Designing a minibinder for a glycerophosphoryl diester phosphodiesterase

The target is a glycerophosphoryl diester phosphodiesterase from Desulfovibrionaceae, and the binder is a helical protein of 67 residues.

Target sequence: MQKYIDFHTCPPVPLVVAHRGARGHAPENTLTAAALGYAVQADLWELDANYTKDGKLVVMHDDTLVRTTDVETAFPGRPSYRVCDFTLDEIKSLDAGSWYAGRDQFGRVAAGEIDADTLKSFDGLTVPTLEEALAFTKDNGWYVNVEIKNHSHLIGHETVTKDVLDLIRRLDMVEQVIISSFQHRYLEECRVLCPEMATGALVEHIRPRDPAALCRRLQVNAYHPDQRILAPGDLAALRDAGFAVNVWTVNDMSEAKRLVAEGATGIITDFPAACRKALGE

Starting binder: MKSEEEKLKEFKEKFKDELKEYFDSDDDDDDDDKMFKVLYKIIEELMKIFGNGGMKFFKEWYKELKE

This is the structural model for those sequences.
Amino acid sequence: MQKYIDFHTCPPVPLVVAHRGARGHAPENTLTAAALGYAVQADLWELDANYTKDGKLVVMHDDTLVRTTDVETAFPGRPSYRVCDFTLDEIKSLDAGSWYAGRDQFGRVAAGEIDADTLKSFDGLTVPTLEEALAFTKDNGWYVNVEIKNHSHLIGHETVTKDVLDLIRRLDMVEQVIISSFQHRYLEECRVLCPEMATGALVEHIRPRDPAALCRRLQVNAYHPDQRILAPGDLAALRDAGFAVNVWTVNDMSEAKRLVAEGATGIITDFPAACRKALGE
Amino acid sequence: MKSEEEKLKEFKEKFKDELKEYFDSDDDDDDDDKMFKVLYKIIEELMKIFGNGGMKFFKEWYKELKE
């Protein structure tokens, strides 16, 4: 039975969040990585939403298509490989899975932990649209954290929040989604455009002087800090103030256990299976 | 033409021994590799047969096997 999640309250037990899916074992931000996170009992997955040239929303972390697709081979000699410089049709033609073996980000291929048949099965995976990723989530009775990437330097900065919200509402998924962003303006826009949408403030590099005050000012439900900027007592203070705290990116399971003991309400991890095992049900 | 119920029964039969062996082993040594080898095959098959919404059948079956 899928665990019920109310993103507007602190969860009664800590959540395991599959960062871009189970990206420690499958290509990030693909439906394969999401399905794997689901299969290993992550409570939700997390994904990154970006615009195409023709104003469509796709699931892609980087500003460019180079790291996680075959774009340089498929479209040689382009002056730019930014996501926003390709149409949806061009992006859907790309292979978003075959890169995984070559980069071996976590050393698992070199260690022999992912066999050759599995790596070959990633060939031809596609970049999902946001709609495809949301439909996958809805069809399986699951949950998702949608990160809206910062578009302040791009066309679509003024429209991305509305377009994401319209899609979520059209799919009747408001209760299955929490929206996060490093661009806190988008979270303020969520509160105006869709007051019932759950939101989380992503923070990195520089710790806010008063994280709870930041959360109150933004009217978010959750604080999503980089683990490296946490100060002693932050987690407990945020919990006491009524905010969920989803710490990223936590791949060391002894650290995950410690963060939960100190007050974290969710762990955003590349290794959801190990995290589920470490934290229990 | 096979029904959804018949397809699900065949899927469970195809993977039941492999997944049950995983649960029946004394796999306390943190060797997730055995589980993932089975899961990649299961994911591919369920999504092929049932489309993207097919993963819900795995979660229900997983609970049955664990109990």
């Amino acid at each position: 039975m899928q665990k019920y999640i109310d993103f507007h309250t602190c969860p009664p037990v800590p959540l395991v969040v599959a960062h871009r899916g189970a990206r420690g074992h499958a290509p990030e931000n693909t439906l394969t990585a999401a399905a794997l996170g689901y299969a290993v009992q992550a409570d939700l997955w997390e994904l990154d939403a970006n615009y195409t040239k023709d104003g469509k929303l796709v699931v892609m972390h980087d500003d460019t298509l180079v790291r996680t697709t075959d774009v340089e081979t498929a479209f040689p000699g382009r002056p730019s490989y930014r996501v926003c410089d390709f149409t949806l049709d061009e992006i859907k033609s790309l292979d978003a899975g075959s890169w995984y073996a070559g980069r071996d980000q976590f050393g698992r291929v070199a260690a022999g932990e992912i066999d050759a048949d599995t790596l070959k099965s990633f060939d031809g995976l596609t970049v999902p649209t946001l709609e495809e990723a949301l439909a996958f989530t809805k069809d399986n009775g699951w949950y998702v954290n949608v990160e809206i990437k910062n578009h302040s330097h791009l066309i679509g900065h003024e429209t991305v929040t509305k377009d994401v919200l319209d899609l979520i509402r059209r799919l009747d998924m408001v209760e299955q989604v929490i929206i996060s962003s490093f661009q806190h303006r988008y979270l303020e826009e969520c509160r105006v455009l869709c007051p019932e949408m759950a939101t989380g403030a992503l923070v990195e590099h520089i710790r806010p002087r008063d994280p709870a005050a930041l959360c109150r000012r933004l009217q978010v439900n959750a604080y999503h800090p980089d683990q490296r900027i946490l100060a002693p007592g932050d987690l407990a203070a945020l919990r006491d103030a009524g905010f969920a705290v989803n710490v990223w990116t936590v791949n060391d399971m002894s650290e995950a256990k410690r963060l939960v003991a100190e007050g974290a309400t969710g762990i955003i991890t590349d290794f959801p299976a190990a995290c589920r095992k470490a934290l229990g049900e | 033409m096979k029904s959804e119920e018949e397809k699900l029964k065949e899927f469970k039969e195809k993977f039941k021994d492999e997944l049950k062996e995983y649960f029946d082993s004394d796999d306390d040594d943190d060797d997730d590799d055995k589980m993932f080898k089975v899961l990649y095959k299961i994911i591919e098959e369920l999504m092929k047969i049932f489309g993207n919404g097919g993963m819900k059948f795995f979660k229900e079956w997983y609970k049955e096997l664990k109990e």

The site centres on the target helix bearing Ala35, Leu36, Tyr38 and Ala39, flanked by His25, Phe122 and Phe136. The binder's second and third helices face it. All structures here are modelled, so every binding effect is a prediction, not a measurement. Each candidate is made from the incumbent, the best design so far, and compared with it.

1. Binder Lys37, Gly53 and Lys63 only graze the target. True or false: K37R, G53Q and K63L weaken predicted binding? Result: True. The replacements remain peripheral, and binder Asn52 even gains a hydrogen bond to target Asp139, so the contacts leave the loss unexplained.

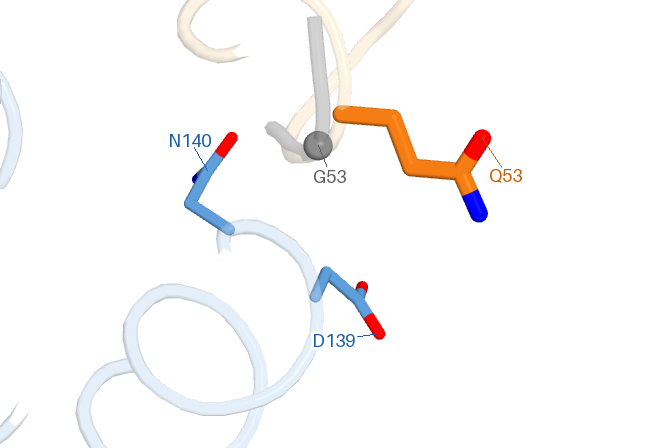
G53Q beside target Asp139 and Asn140, with the old side chain gray, the new one orange and target residues blue. The close-ups each come from a single predicted structure, whose polar contacts are dashed; only those that persist from model to model count as bonds in the text.

2. Binder Phe36 rests on target His25, Leu36, Val40 and Ala273, binder Leu39 on target Leu36 and Ala39, and binder Lys59 on target Tyr38. Can a candidate with F36L, L39K and K59R out-bind the incumbent? Result: No, it is predicted to fall far short. Arg59 adds hydrogen bonds to the target backbone, but the binder's new Leu36 keeps only His25, and Lys39 shifts to Val40. A charge on this nonpolar patch is probably costly.

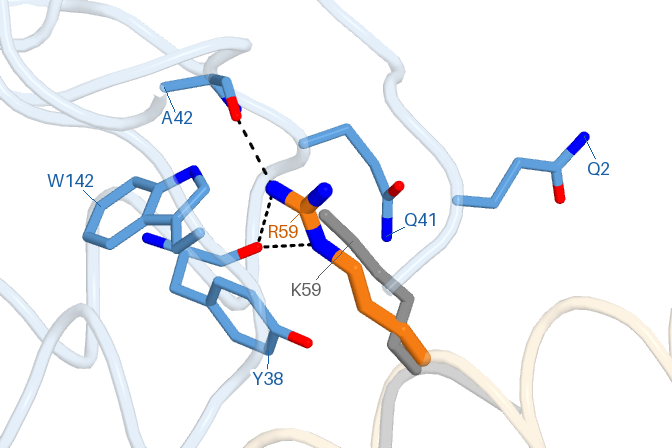
K59R with target Tyr38, Gln41 and Ala42.

3. Binder Asp33 pairs with target Arg108 but lies near the like-charged Glu113. Binder Met55 contacts target Ala35, Tyr38 and Phe136, and binder Tyr62 meets target Gln41. Could you tell me whether D33K, M55F and Y62T improve affinity? Result: No, predicted affinity drops. Phe55 keeps methionine's partners, but the salt bridge goes and short Thr62 loses Gln41. Either loss may contribute.

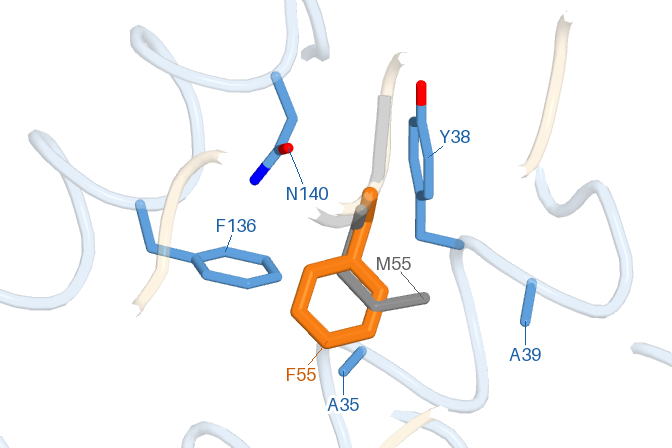
M55F among target Ala35, Tyr38 and Phe136.

4. Binder Asp32 brushes target Ala273, Phe36 covers the patch beside target His25, and Asn52 lies on target Phe136. Do D32R, F36M and N52F hurt or help? Result: They hurt modelled binding. Phe52 reaches further, to target Leu31, Glu132 and Ala135, while Met36 gives up Val40 and Ala273. Extra contacts at one spot need not make a better design.

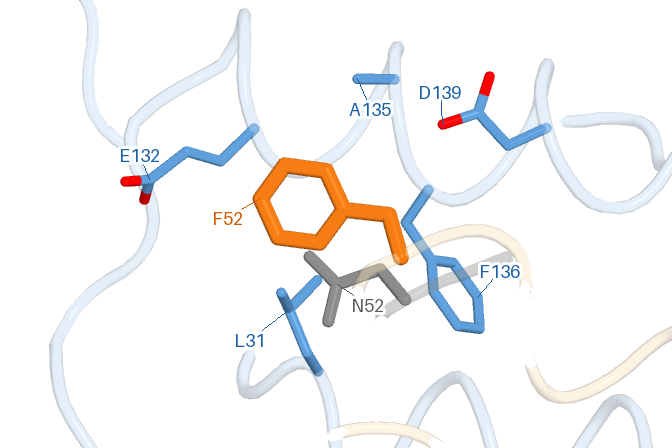
N52F with target Leu31, Glu132, Ala135 and Phe136.

5. Binder Ile43 sits on target Ala35 and Leu36, Asn52 on target Phe136, and Lys63 near the target's N-terminus. Which way does binding move with I43G, N52L and K63M? Result: Sharply downward in the prediction, with no reliable bound arrangement. Glycine removes a nonpolar side chain and tends to destabilize helices, making it a plausible cause.

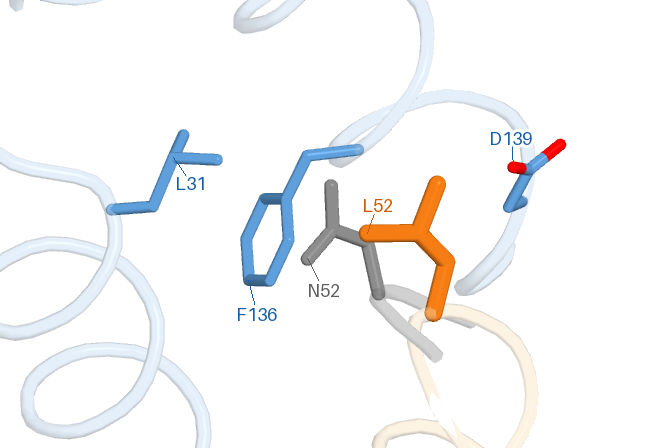
N52L, overlaid on the earlier design's pose, near target Leu31, Phe136 and Asp139.

6. Binder Tyr40 hydrogen-bonds to the backbone of target His25 and nestles against Leu36, Thr118 and Phe122. Binder Met35 and Lys63 make only glancing contact. What is the expected outcome of M35W, Y40N and K63F? Result: Likely much impaired. Asn40 retains only Thr118, and the two new aromatics hardly engage. Asparagine may be too small and polar for this pocket.

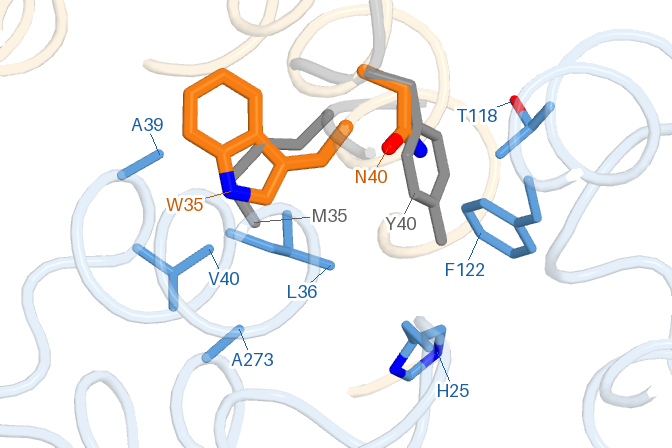
Y40N and M35W with target His25, Val40, Thr118 and Phe122.

7. Binder Met35 skims target Val40, Phe36 lies on the patch beside target His25, and Lys59 leans on target Tyr38. True or false: M35Y, F36Q and K59W weaken predicted binding? Result: True. Trp59 bonds to Tyr38's backbone and reaches target Gln41, but Tyr35 has no lasting partner and Gln36 keeps only His25. Polar glutamine may suit that patch poorly.

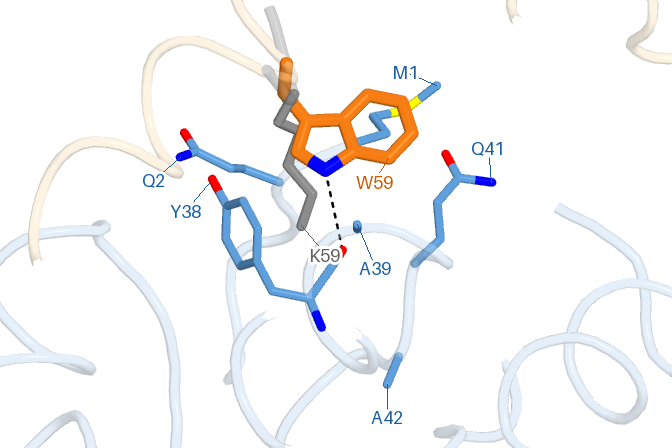
K59W with target Tyr38 and Gln41.

8. Binder Asp30 lies just within reach of target Lys277, Met35 skims target Val40, and Tyr40 spans target His25 to Phe122. Can D30F, M35E and Y40H out-bind the incumbent? Result: No, the candidate is predicted to fall short. His40 keeps the backbone hydrogen bond, Thr118 and Phe122, though its contact with target Leu36 goes. Phe30 stays marginal and Glu35 finds no partner, so these two may be responsible.

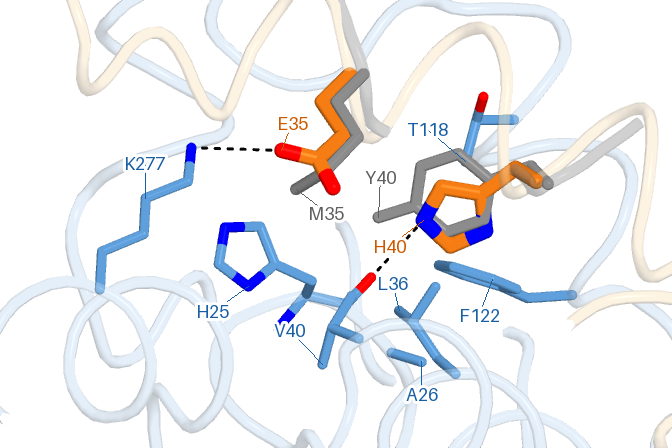
Y40H and M35E with target His25, Val40, Thr118 and Phe122.

9. Binder Asp33 pairs with target Arg108, Tyr40 bonds to target His25, and Tyr62 rests on target Gln41. Would D33G, Y40W and Y62F improve affinity? Result: No, computed affinity drops. Trp40 still packs in the pocket but lacks the hydrogen bond, Gly33 forms no salt bridge, and Phe62 scarcely reaches Gln41. The combined losses may explain it.

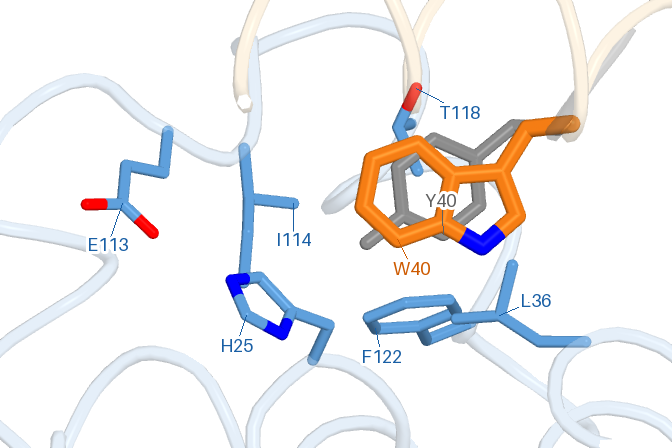
Y40W with target His25, Leu36, Thr118 and Phe122.

10. Binder Phe36, Tyr40 and Ile43 all contact target Leu36. Do F36I, Y40L and I43S hurt or help? Result: Neither, as predicted binding is about level. Ile36 keeps only target His25, and Ser43 only Ala35. Leu40 loses the hydrogen bond but packs against target Leu36, Ile114, Thr118 and Phe122, while binder Lys37 bonds to the backbone of target Gly112. The gains perhaps offset the losses.

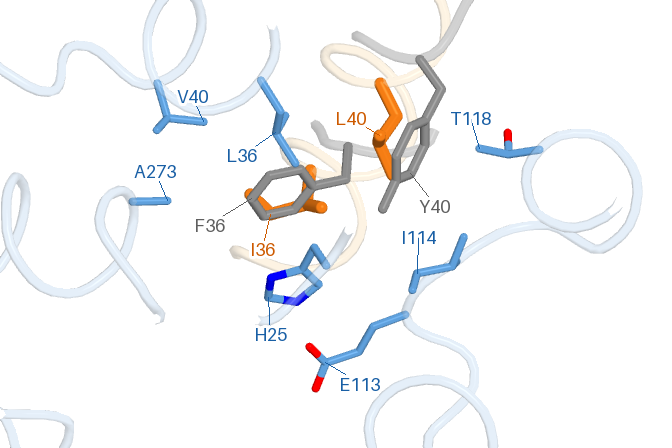
Y40L and F36I with target His25, Leu36, Ile114 and Thr118.

11. Binder Tyr40 occupies the pocket by target His25, Met47 just reaches target Leu31 and Ala35, and Phe58 rests on target Ala39. Which way does binding move with Y40H, M47F and F58Y? Result: Upward, as predicted binding improves and this candidate becomes the incumbent. Phe47 packs against target Leu31, Ala35 and Phe136, His40 keeps the backbone hydrogen bond, and Tyr58 stays on Ala39. Better filling of a nonpolar hollow by Phe47 is a plausible reason, though no candidate isolates it.

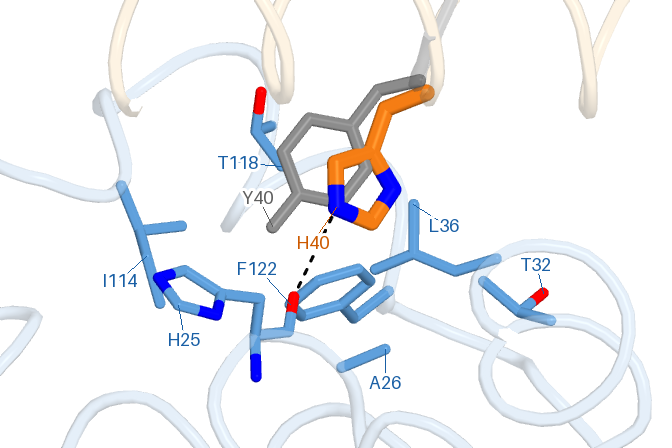
Y40H with target His25, Thr118 and Phe122.

12. Binder Phe36 and Leu39 both contact target Leu36, and Tyr62 meets target Gln41. What is the expected outcome of F36D, L39G and Y62L? Result: Likely severely impaired, with no dependable placement on the target. Adding a charge and deleting a side chain probably undermine the nonpolar centre of the interface.

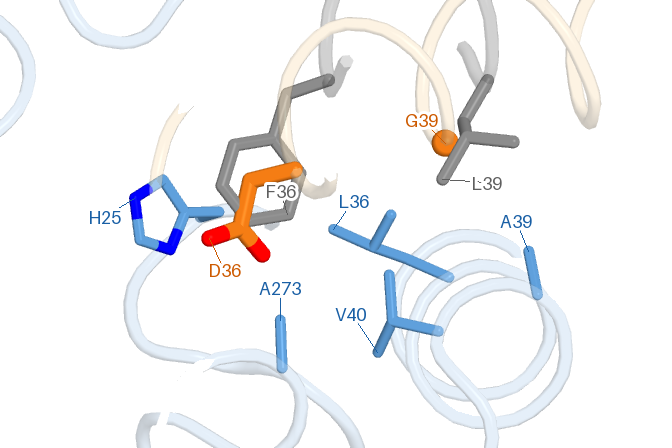
F36D and L39G with target His25, Leu36 and Ala39.

13. Binder Lys12 has no lasting target contact, Asp33 sits against target Glu113 and now lacks its salt bridge, and Phe36 touches target His25, Leu36 and Ala273. True or false: K12R, D33K and F36Y weaken predicted binding? Result: False; modelled binding tightens, and this candidate becomes the incumbent. Tyr36 hydrogen-bonds to His25 while still packing on it and on Leu36. Lys33 meets target Gly112, and Arg12 stays off the interface. The new bond and relief of charge repulsion may both help, although D33K also appears in unsuccessful candidate 3.

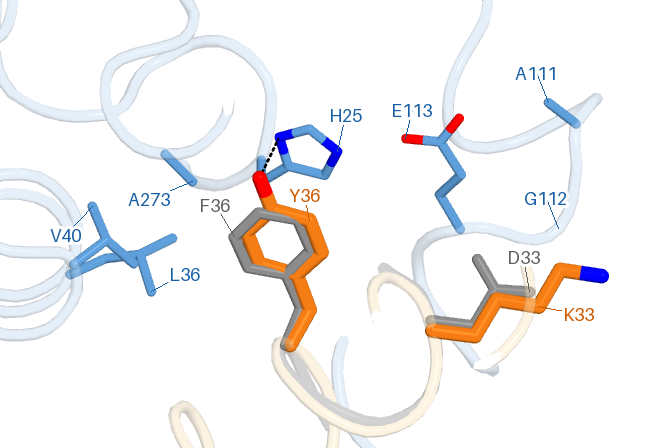
F36Y and D33K with target His25, Leu36, Gly112 and Glu113.

14. Binder Glu4, Asp26 and Ile42 make no sustained target contact. Can E4L, D26S and I42A out-bind the incumbent? Result: No, the candidate is predicted to fall far short. The replacements also stay off the target, so contacts offer no explanation. Ile42 may support the binder's own fold.

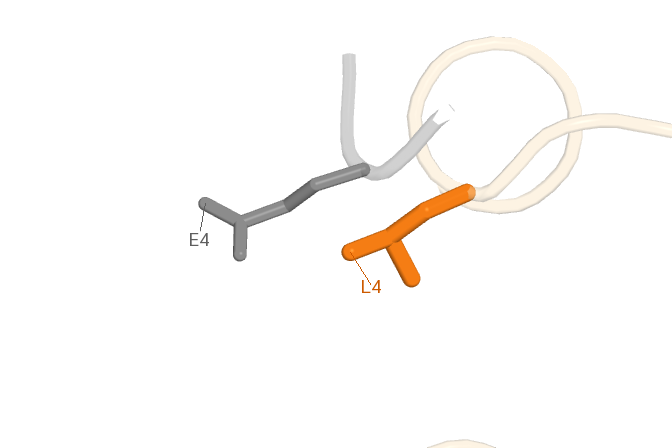
E4L, with no target residue near enough to draw.

15. Binder Glu4, Leu8 and Asp24, in the first helix, have no regular target partners. Would E4L, L8K and D24N improve affinity? Result: No, expected affinity drops. None of the replacements engages the target, so the cause is unclear. Replacing leucine with lysine might loosen packing between the binder's helices.

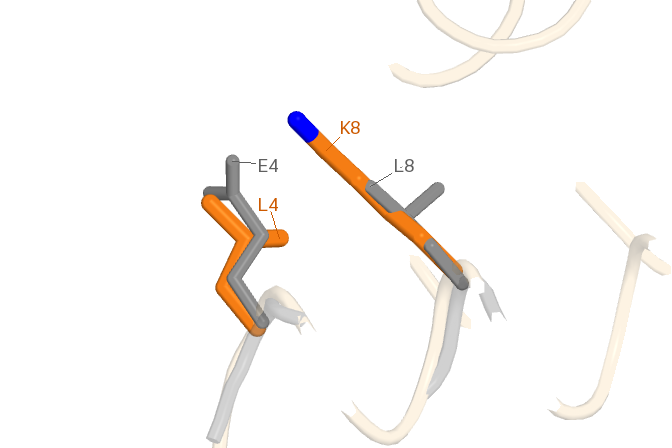
E4L and L8K, with no target residue near enough to draw.

16. Binder Tyr36 bonds to target His25, Leu39 covers target Leu36 and Ala39, and Met55 lies among target Ala35, Tyr38 and Phe136. Do Y36Q, L39V and M55Y hurt or help? Result: They hurt predicted binding badly, leaving no trustworthy bound structure. A lost ring, a shorter valine and a bulkier tyrosine could each disturb the fit.

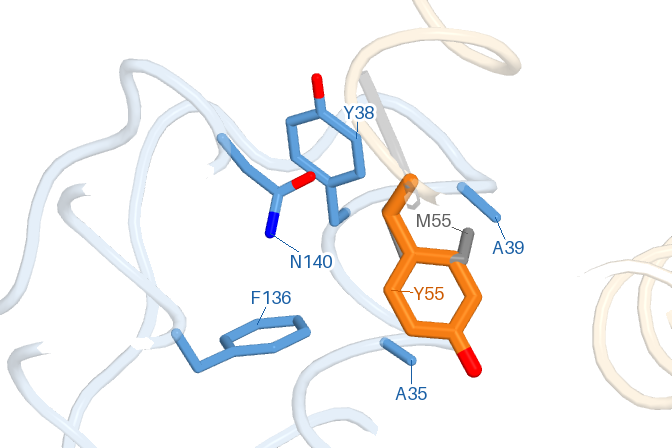
M55Y with target Ala35, Tyr38 and Phe136.

The best design is candidate 13, which carries Y40H, M47F and F58Y along with K12R, D33K and F36Y. It is predicted to bind better than the start, with a confidently modelled interface.

Final binder: MKSEEEKLKEFREKFKDELKEYFDSDDDDDDDKKMYKVLHKIIEELFKIFGNGGMKFYKEWYKELKE

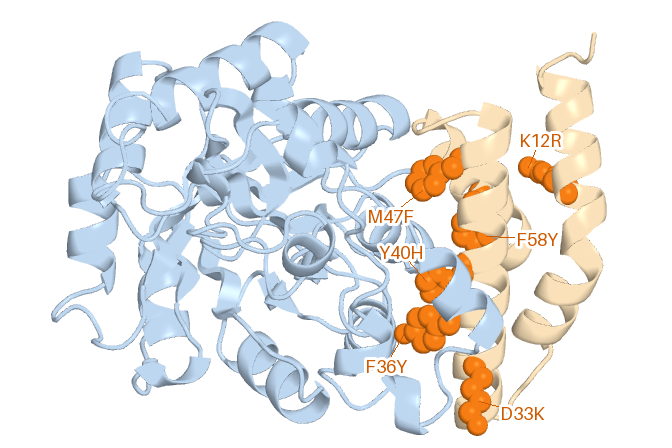
The final complex, with the target pale blue, the binder pale orange and side chains that differ from the start as orange spheres.

The predictions favor nonpolar cover for target Leu31, Ala35, Leu36, Ala39 and Phe136, supplied by binder Leu39, Ile43, Phe47 and Met55. Beside target His25 they favor rings that can hydrogen-bond, binder Tyr36 and His40, although a candidate with aliphatic residues at both positions ties its incumbent. Binder Tyr58, Lys59 and Tyr62 cover target Tyr38, Ala39 and Gln41, while the binder backbone at 52, 55 and 56 bonds to target Asn140. At the rim, binder Asp28 and Lys37 pair with target Lys277 and Asp115.

The predictions argue against charge at binder positions 36 and 39, glycine at 39 or 43, asparagine at 40, and assuming that residues off the interface are free to change. Every candidate for which Leu39 is replaced fares far worse. Because the substitutions come in groups, each single-position preference remains an inference.